# Fitting a nanobody to phosphoribosylanthranilate isomerase

How does a binder grip a surface of loops, exposed backbone and acidic side chains, when water already satisfies those polar groups? This site on phosphoribosylanthranilate isomerase from Bacteroidota poses that problem.

Target: MLKTKVKASSITNLTDARYFAAMGVEWLGFNLNSKEADVISTENFKEIEEWVEGVQIVAEYGDESWEKIREGVEEVVPNVVQLGGNYGVDEMLELPASVGVIKEIVIDQSSQPRDLLETMEEMEGHVQAYVLNFSANQINWQNLEQGKPFSVKDLTSMADQFPILIEMDLDVPQLEKCLQLEQLEGITVKGGEEEKTGFKSFDELDDFFDALMP

Starting nanobody: QVQLVESGGSLVQPGGSLRLSCAASGRTDLIKTMGWFRQAPGKEREFVAAISLSSGSTNYADSAKGRFTLSRDNTKNTVYLQMNSLKPDDTAVYYCAASRSRRIPVRPNLFNYWGQGTQVTVSS

The two are predicted to dock like this:
């Protein structure tokens, strides 16, 4: 078992899906937001899903229209949907009872812990976890150490109250600092083509996962 | 880093009683709700009962009301499920589960931590 829960995100192919599943990640995420360049087809999603076991399959819809999300879930019933858009609890209740929800919140320089806590509190009891996406606006661990947009202490305070996964580009030393924060529900690791993920090869991913092994 | 360990599962006759316990360890300050699910062969995991660790509020599935009682030991982060008047339909693996939500969820995917399960068999 890994030292923390891991969500692999934006998986596009079977080789990556099987790699992450073998490493013991909790979630495998596949981008189904038609507005994004790295979207995969429903057919590819079904094909990859068929060949992996032991993980929660996540359909990542970002800010997709609710109509398309509802239709997509009926066509492919994932274990979890990841939602980035401004959807209400009433919409989440339309999902089949078997489908969990991960809420993605994109962090920018105006993000404040008070506002984030309010958002998470409104959805409490209806979402499985919250992904705080720092990487979308290139916020790294050093920025949090400098308190921008908020501090590591602010992050741990929020993680004491809500199940938080962080999406952030971490090198191994930064990962090791992050692992000391036991309040975090977990971290994310991007899949996809080598040059897009920040990892050039499985060798680099192996080093990262070596730090996650007990 | 929360671990849940169930105990108390056994073979009992119809009409009998069992007491299940679940002890939480590790970062137990992170959990707000503890409860029980069960899964019979060929069926989906279903909610049985859960309790808020802060308020003591409880929620029971209809199948459990009147026969099962959920209680807790606040000092040890342990919950108990007293099951009375057991029926063959109660045969299942019973799982302890914990949620980081103060609102008691009933869907399995809304619970963050799970035990390995304990078998309850009701048969003559």
């Amino acid at each position: 078992m890994l030292k923390t829960k891991v969500k692999a995100s934006s998986i596009t192919n079977l080789t990556d899906a099987r790699y992450f599943a073998a490493m013991g990640v909790e979630w495998l995420g596949f981008n189904l937001n038609s507005k994004e360049a790295d979207v995969i087809s429903t057919e590819n999603f079904k094909e990859i899903e068929e060949w992996v076991e032991g993980v929660q399959i996540v359909a990542e819809y970002g800010d997709e229209s609710w109509e398309k999300i509802r239709e997509g879930v009926e066509e492919v019933v994932p274990n979890v949907v990841q939602l980035g858009g401004n959807y209400g609890v009433d919409e989440m209740l339309e999902l089949p009872a078997s489908v969990g929800v991960i809420k993605e919140i994109v962090i920018d320089q105006s993000s404040q812990p008070r506002d984030l806590l309010e958002t998470m509190e409104e959805m409490e009891g209806h979402v499985q976890a919250y992904v705080l996406n720092f990487s979308a606006n290139q916020i790294n661990w050093q920025n949090l150490e400098q308190g921008k947009p908020f501090s590591v202490k602010d992050l741990t305070s929020m993680a004491d109250q809500f199940p938080i996964l962080i999406e952030m580009d971490l090198d191994v030393p930064q990962l090791e600092k992050c692992l000391q924060l036991e309040q975090l529900e977990g971290i994310t690791v991007k899949g996809g083509e080598e040059e897009k993920t920040g990892f050039k090869s499985f060798d680099e991913l192996d080093d990262f996962f070596d730090a996650l092994m007990p | 880093q929360v671990q849940l360990v169930e105990s108390g599962g056994s073979l009992v006759q119809p009409g009998g009683s069992l007491r299940l316990s679940c002890a939480a360890s590790g970062r137990t300050d992170l959990i707000k709700t503890m409860g029980w699910f069960r899964q019979a062969p060929g069926k989906e995991r279903e909610f049985v009962a859960a309790i808020s660790l802060s308020s003591g509020s409880t929620n029971y599935a209809d199948s459990a009301k009147g026969r099962f009682t959920l209680s807790r030991d606040n000092t040890k982060n342990t919950v108990y499920l007293q099951m009375n008047s057991l029926k063959p339909d109660d045969t299942a693996v019973y799982y302890c589960a914990a949620s980081r939500s103060r609102r008691i969820p009933v869907r399995p995917n809304l619970f963050n931590y799970w035990g390995q399960g304990t078998q309850v068999t009701v048969s003559s």

Every structure here, like every gain, loss or lack of change, is a computational estimate rather than a measurement. Numbering runs sequentially along each chain, without an antibody scheme. Each round makes swaps in the binding loops (CDRs) of the running best, initially the starting nanobody, and only favored swaps carry forward.

## Round 1: N109I + L110Q + N112Y

In CDR3, Asn109 hydrogen-bonds with target Ser98 and Gln128, Leu110 rests against His126 and Val127, and Asn112 bonds with Lys5 and Gln128. What happens when all three change polarity or size?

Prediction: The combination is strongly disfavored by the calculation. No reliable binding geometry emerges, and no single swap can be blamed.

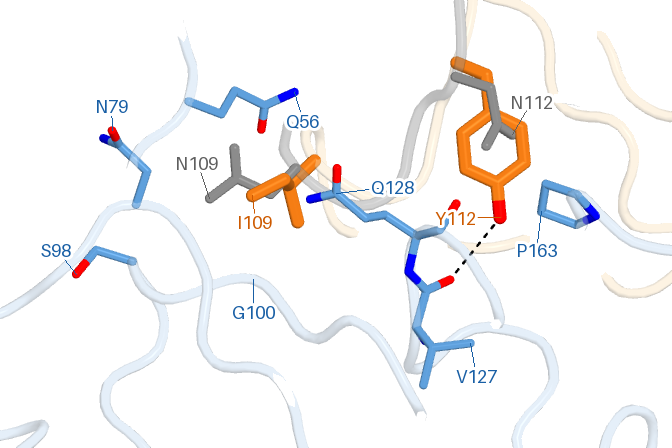
N112Y and N109I near target Ser98, Gly100 and Gln128, with old side chains gray, new ones orange and target residues blue. Dashes in these pictures mark polar contacts in a single prediction; the text counts only contacts that most of the models share.

## Round 2: R107N

Arg107 in CDR3 lies against target Ala97. How does a shorter, neutral asparagine fare?

Prediction: It is heavily disfavored in this design. The model cannot place the variant with confidence, so contacts offer no explanation.

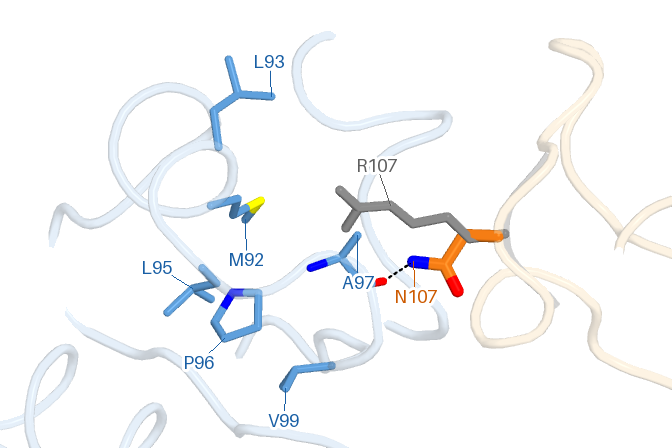
R107N beside target Pro96, Ala97 and Val99.

## Round 3: S101M

Ser101 in CDR3 hydrogen-bonds to the backbone of target Gly125. What does a long, nonpolar methionine do here?

Prediction: The calculation disfavors it. Its pose is uncertain, but losing the hydroxyl or adding bulk could be the cost.

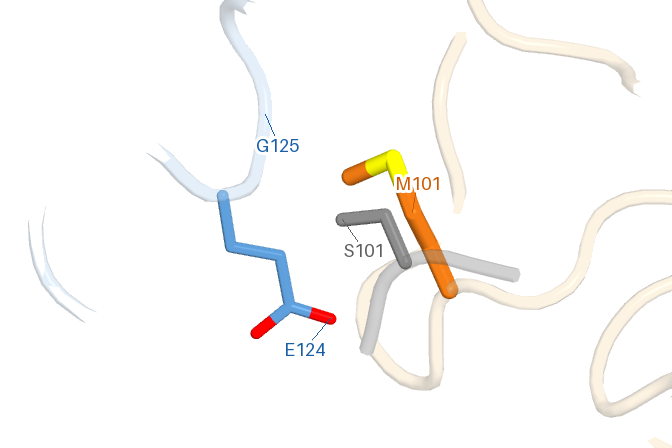
S101M beside target Glu124 and Gly125.

## Round 4: R107Y + L110S + Y113N

Along CDR3, Arg107 meets target Ala97, Leu110 meets His126 and Val127, and Tyr113 hydrogen-bonds to Glu185. What if the first turns aromatic and the others small and polar?

Prediction: The set is disfavored and yields no dependable pose. Smaller side chains may give up packing, though the effects cannot be separated.

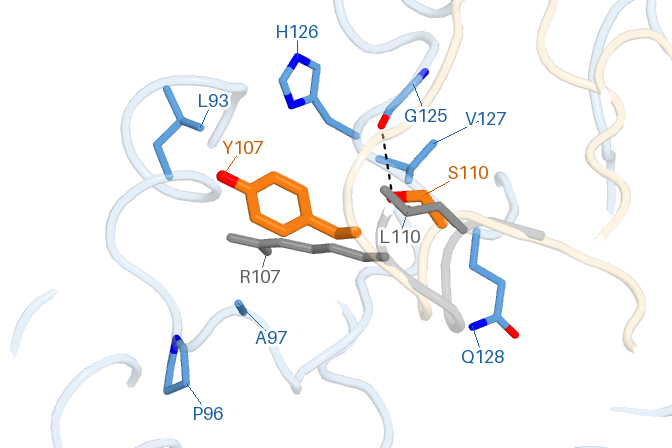
L110S and R107Y near target Ala97, His126 and Val127.

## Round 5: L30P

Leu30 in CDR1 nestles against target Asp160 and Gln183. How does proline compare?

Prediction: Proline is disfavored by a wide margin. With no settled pose, we can only infer that its ring sacrifices reach or constrains the loop.

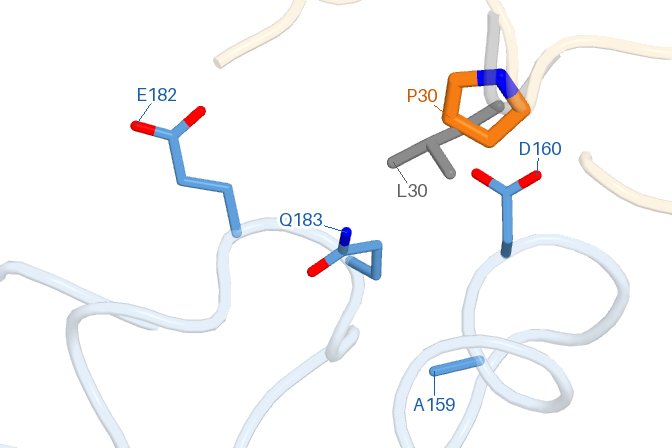
L30P beside target Asp160 and Gln183.

## Round 6: L30V

Valine keeps both the backbone NH and the hydrocarbon character of Leu30. What happens when it takes that place beside target Asp160 and Gln183?

Prediction: Valine is disfavored, though less severely, and its placement is unresolved. Both replacements are shorter than leucine, suggesting that reach matters.

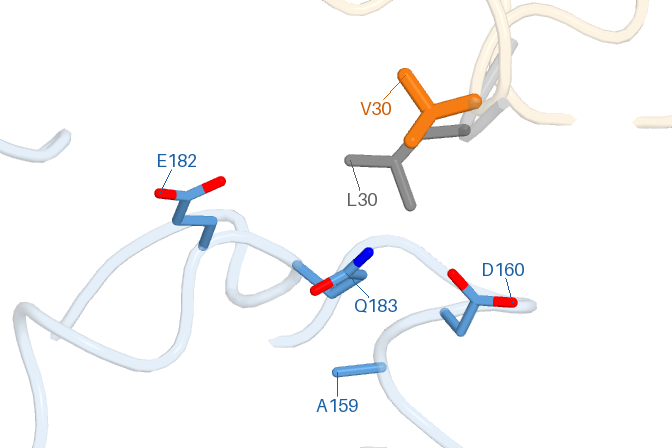
L30V beside target Asp160 and Gln183.

## Round 7: R100F + N109T + L110V

Arg100 in CDR3 forms a salt bridge with target Glu185 and bonds to the backbone of Ala159, Phe162 and Gln183. Binder Asn109 and Leu110 contact the target loops around Ser98 and Val127. What follows from making the arginine aromatic and shortening the others?

Prediction: The calculation strongly disfavors the trio and gives no trustworthy pose. Phenylalanine cannot reproduce arginine's polar bonds, a plausible cost, but the other swaps may contribute.

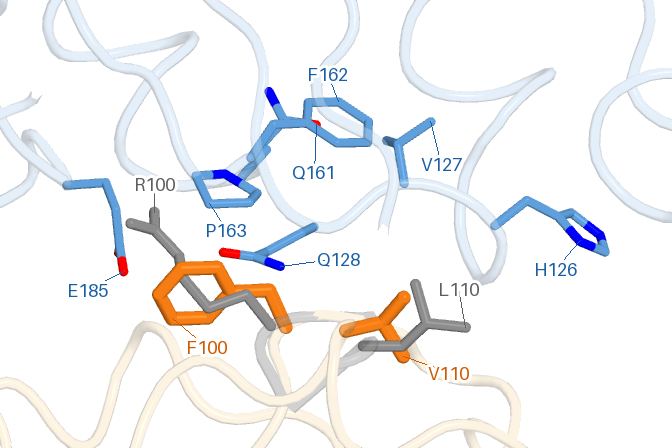
R100F and L110V, laid onto the earlier design's pose, near target Val127, Phe162 and Glu185.

## Round 8: Y113A

Tyr113 in CDR3 hydrogen-bonds to target Glu185. What comes of trimming it to a methyl group?

Prediction: Alanine is disfavored. The complex is poorly defined, but the missing ring and hydroxyl are the likely reason.

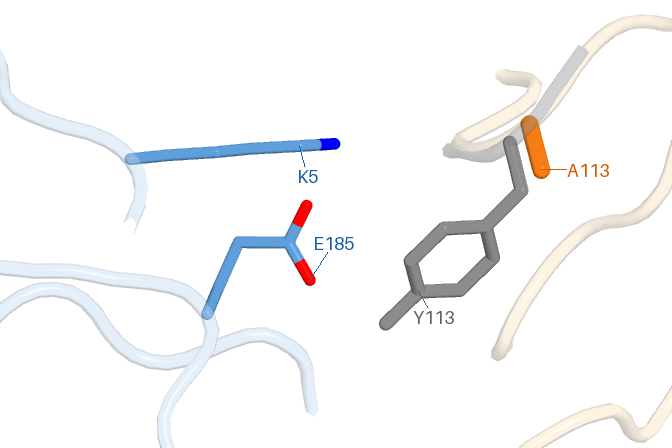
Y113A beside target Lys5 and Glu185.

## Round 9: P105H

Pro105 in CDR3 only grazes target Gly125. How does histidine fare there?

Prediction: It is sharply disfavored, with no clear docking arrangement. So light a contact hardly explains this; proline may instead hold the loop in shape.

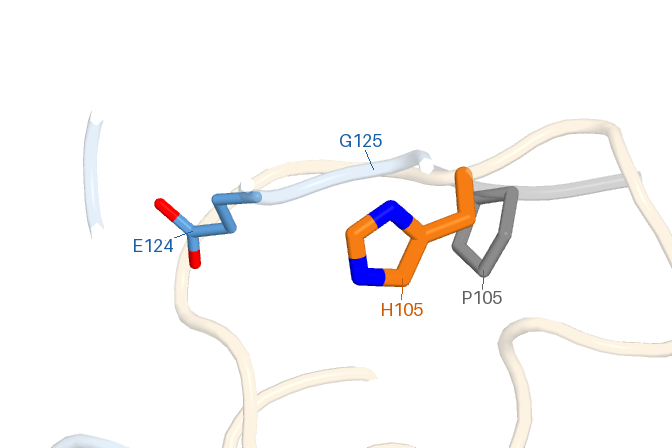
P105H beside target Glu124 and Gly125.

## Round 10: S101R

Binder Ser101 bonds to the backbone of target Gly125, next to acidic Glu124. What does a positively charged arginine bring?

Prediction: Arginine is strongly disfavored by the calculation and cannot be placed reliably. As with methionine, a long side chain may fit badly, even with an attractive charge.

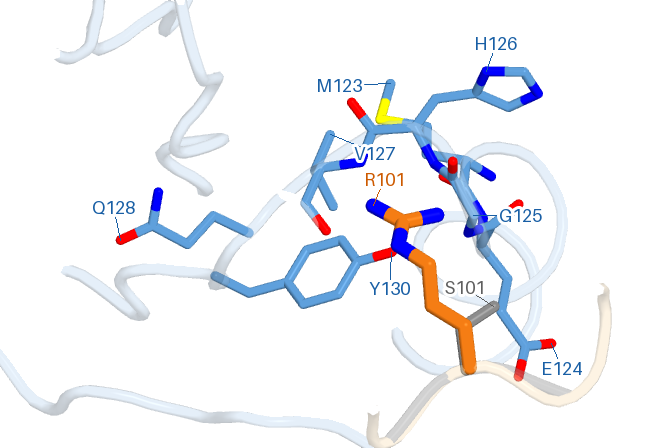
S101R, laid onto the earlier design's pose, near target Glu124, Gly125 and His126.

## Round 11: N109Q + L110F + N112D

In CDR3, Asn109 bonds with target Ser98 and Gln128, Leu110 touches His126 and Val127, and Asn112 bonds with Lys5 and Gln128. What about a longer amide, a ring and an acid, respectively?

Prediction: Together they are heavily disfavored. No convincing pose shows which swap is responsible.

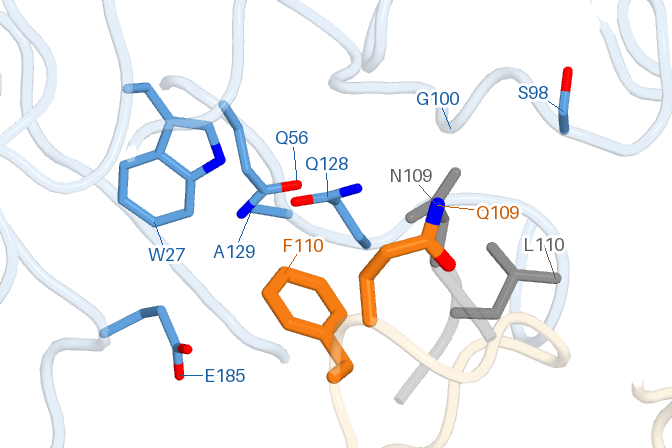
N109Q and L110F near target Ser98, Gly100 and Gln128.

## Round 12: N109F

Binder Asn109 bonds to the backbone of target Ser98, lies against Gly100 and uses its own backbone to bond with Gln128. What happens with phenylalanine?

Prediction: The swap is favored by the calculation and enters the running best. The hydrogen bonds give way to packing against target Val99 and Gly100. Elsewhere, binder Gln1 gains a bond to the backbone of target Leu184, and binder Leu110 reaches target Gly125. A flat ring probably covers this surface well enough to repay the lost bonds.

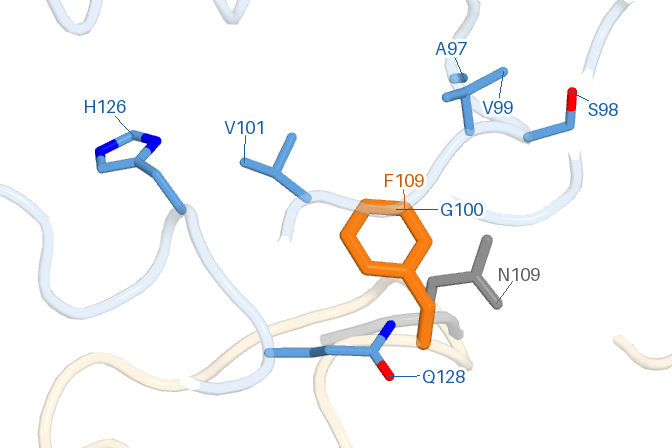
N109F beside target Ser98, Val99 and Gly100.

## Round 13: S52N + S55D + R103S

Ser52 and Ser55 in CDR2 make no lasting target contact, while Arg103 in CDR3 leans on target Gly125 and hydrogen-bonds to His126. How does this shift toward negative charge fare?

Prediction: The calculation favors the set, and all three swaps carry forward. Binder Asn52 and Asp55 still lack steady contacts, and Ser103 merely brushes target Glu124 and Gly125. The contacts do not explain the gain, and no single swap can take credit.

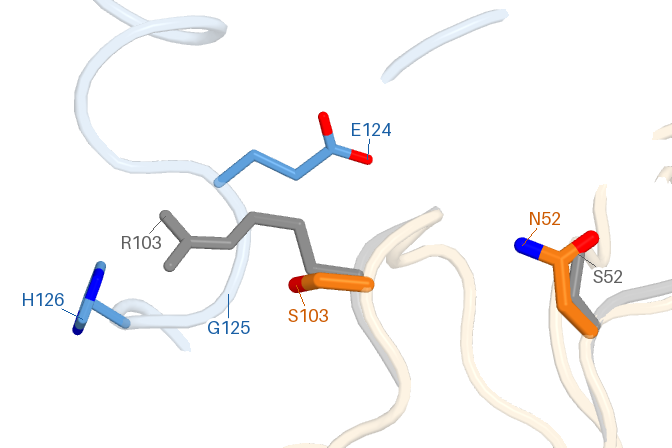
R103S and S52N with target Glu124, Gly125 and His126.

## Round 14: R27Q

Arg27 in CDR1 forms a salt bridge with target Asp160 and hydrogen-bonds to Gln183. What does polar but uncharged glutamine do?

Prediction: Glutamine is strongly disfavored, leaving the pose in doubt. Loss of the charge pair is the likely cause.

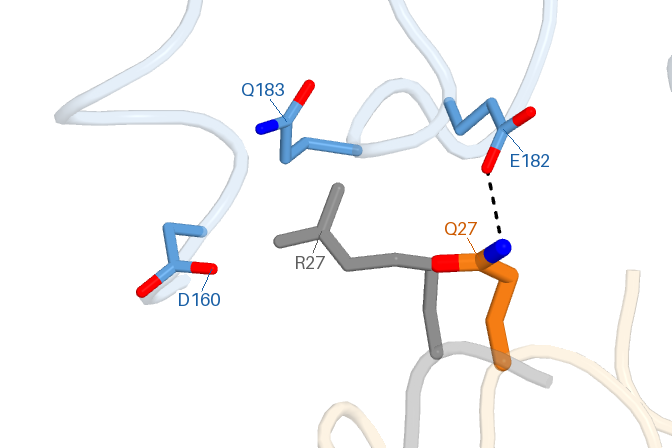
R27Q beside target Asp160, Glu182 and Gln183.

## Round 15: R107N

Binder Arg107 still lies against target Ala97. How does the swap from round 2 fare in the current running best?

Prediction: It is strongly favored by the calculation and is kept. Asn107 hydrogen-bonds to the backbone of target Ala97, Ser98 and Val99 and presses against Ser98. Binder Phe109 trades target Val99 for Gln56 and Asn79, and binder Ser101 gains a bond to target Glu124. Meanwhile, binder Arg27 loses its bond to target Gln183, and binder Arg102 its salt bridge with target Glu124.

A short amide suits exposed backbone because it both donates and accepts hydrogen bonds. The swaps from rounds 12 and 13 presumably let it get into position. Nearby Phe109 is a candidate, but no variant isolates its role.

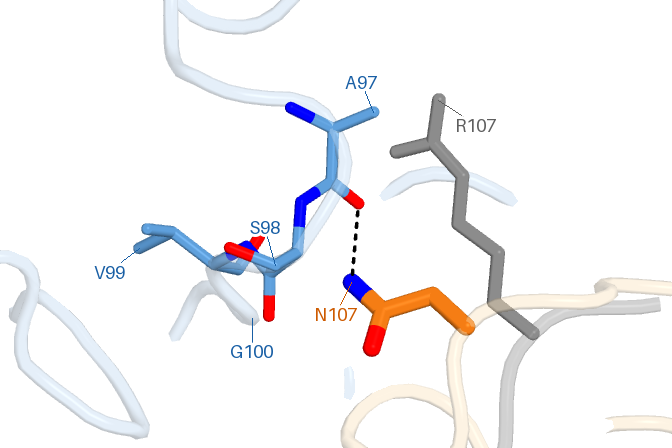
R107N beside target Ala97, Ser98 and Val99.

## Round 16: S101V

Binder Ser101 now hydrogen-bonds to target Glu124. How does compact, nonpolar valine compare?

Prediction: Valine is disfavored, so serine stays. Val101 touches target Gly125 but lacks the hydrogen bond. Binder Asn107 loses its packing with target Ser98 and its bond to Val99, and binder Phe109 leaves target Gln56. New contacts by binder Gln1, Phe109 and Leu110 apparently do not compensate. Alongside methionine and arginine, this suggests a position suited to a small, polar side chain.

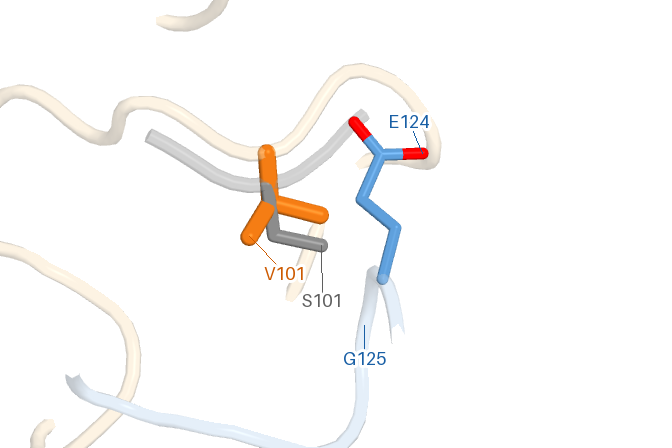
S101V beside target Glu124 and Gly125.

## What does this target want?

The overall best comes from round 15 and carries S52N + S55D + R103S + R107N + N109F. It is strongly favored over the start, and its interface is modelled with confidence.

Final nanobody: QVQLVESGGSLVQPGGSLRLSCAASGRTDLIKTMGWFRQAPGKEREFVAAINLSDGSTNYADSAKGRFTLSRDNTKNTVYLQMNSLKPDDTAVYYCAASRSRSIPVNPFLFNYWGQGTQVTVSS

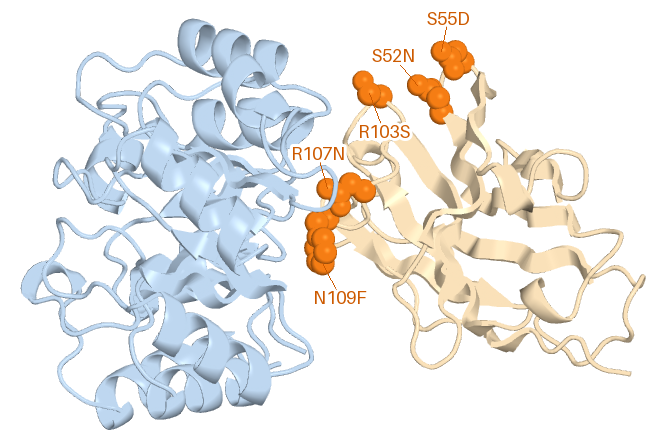
The final complex, with the target pale blue, the binder pale orange and side chains that differ from the start as orange spheres.

The predictions favor an interface carried mainly by CDR3, with much of its hydrogen bonding directed at target backbone. They favor an aromatic ring at binder position 109, finally lying against target Gln56, Asn79 and Val80, and a small hydroxyl side chain at 101. Asparagine at 107 suits the target backbone from Ala97 to Val99, but is favored only in the later design, so a rejected swap can deserve another test.

They also favor keeping Arg27 and Leu30 in CDR1 against target Asp160, Tyr113 against target Glu185, and Pro105 within CDR3. Binder Arg100 and Arg102 pair with target Glu185 and Glu121, while binder Leu110 and Asn112 hold target Val127 and Gln128, though none of these four is tested alone.

The swaps to avoid, by these predictions, are those that enlarge binder Ser101, shorten Leu30, neutralize Arg27, strip the ring from Tyr113 or trade Pro105 for histidine. Positive charge appears useful at specific positions rather than everywhere: despite the acidic site, the best design sheds two arginines.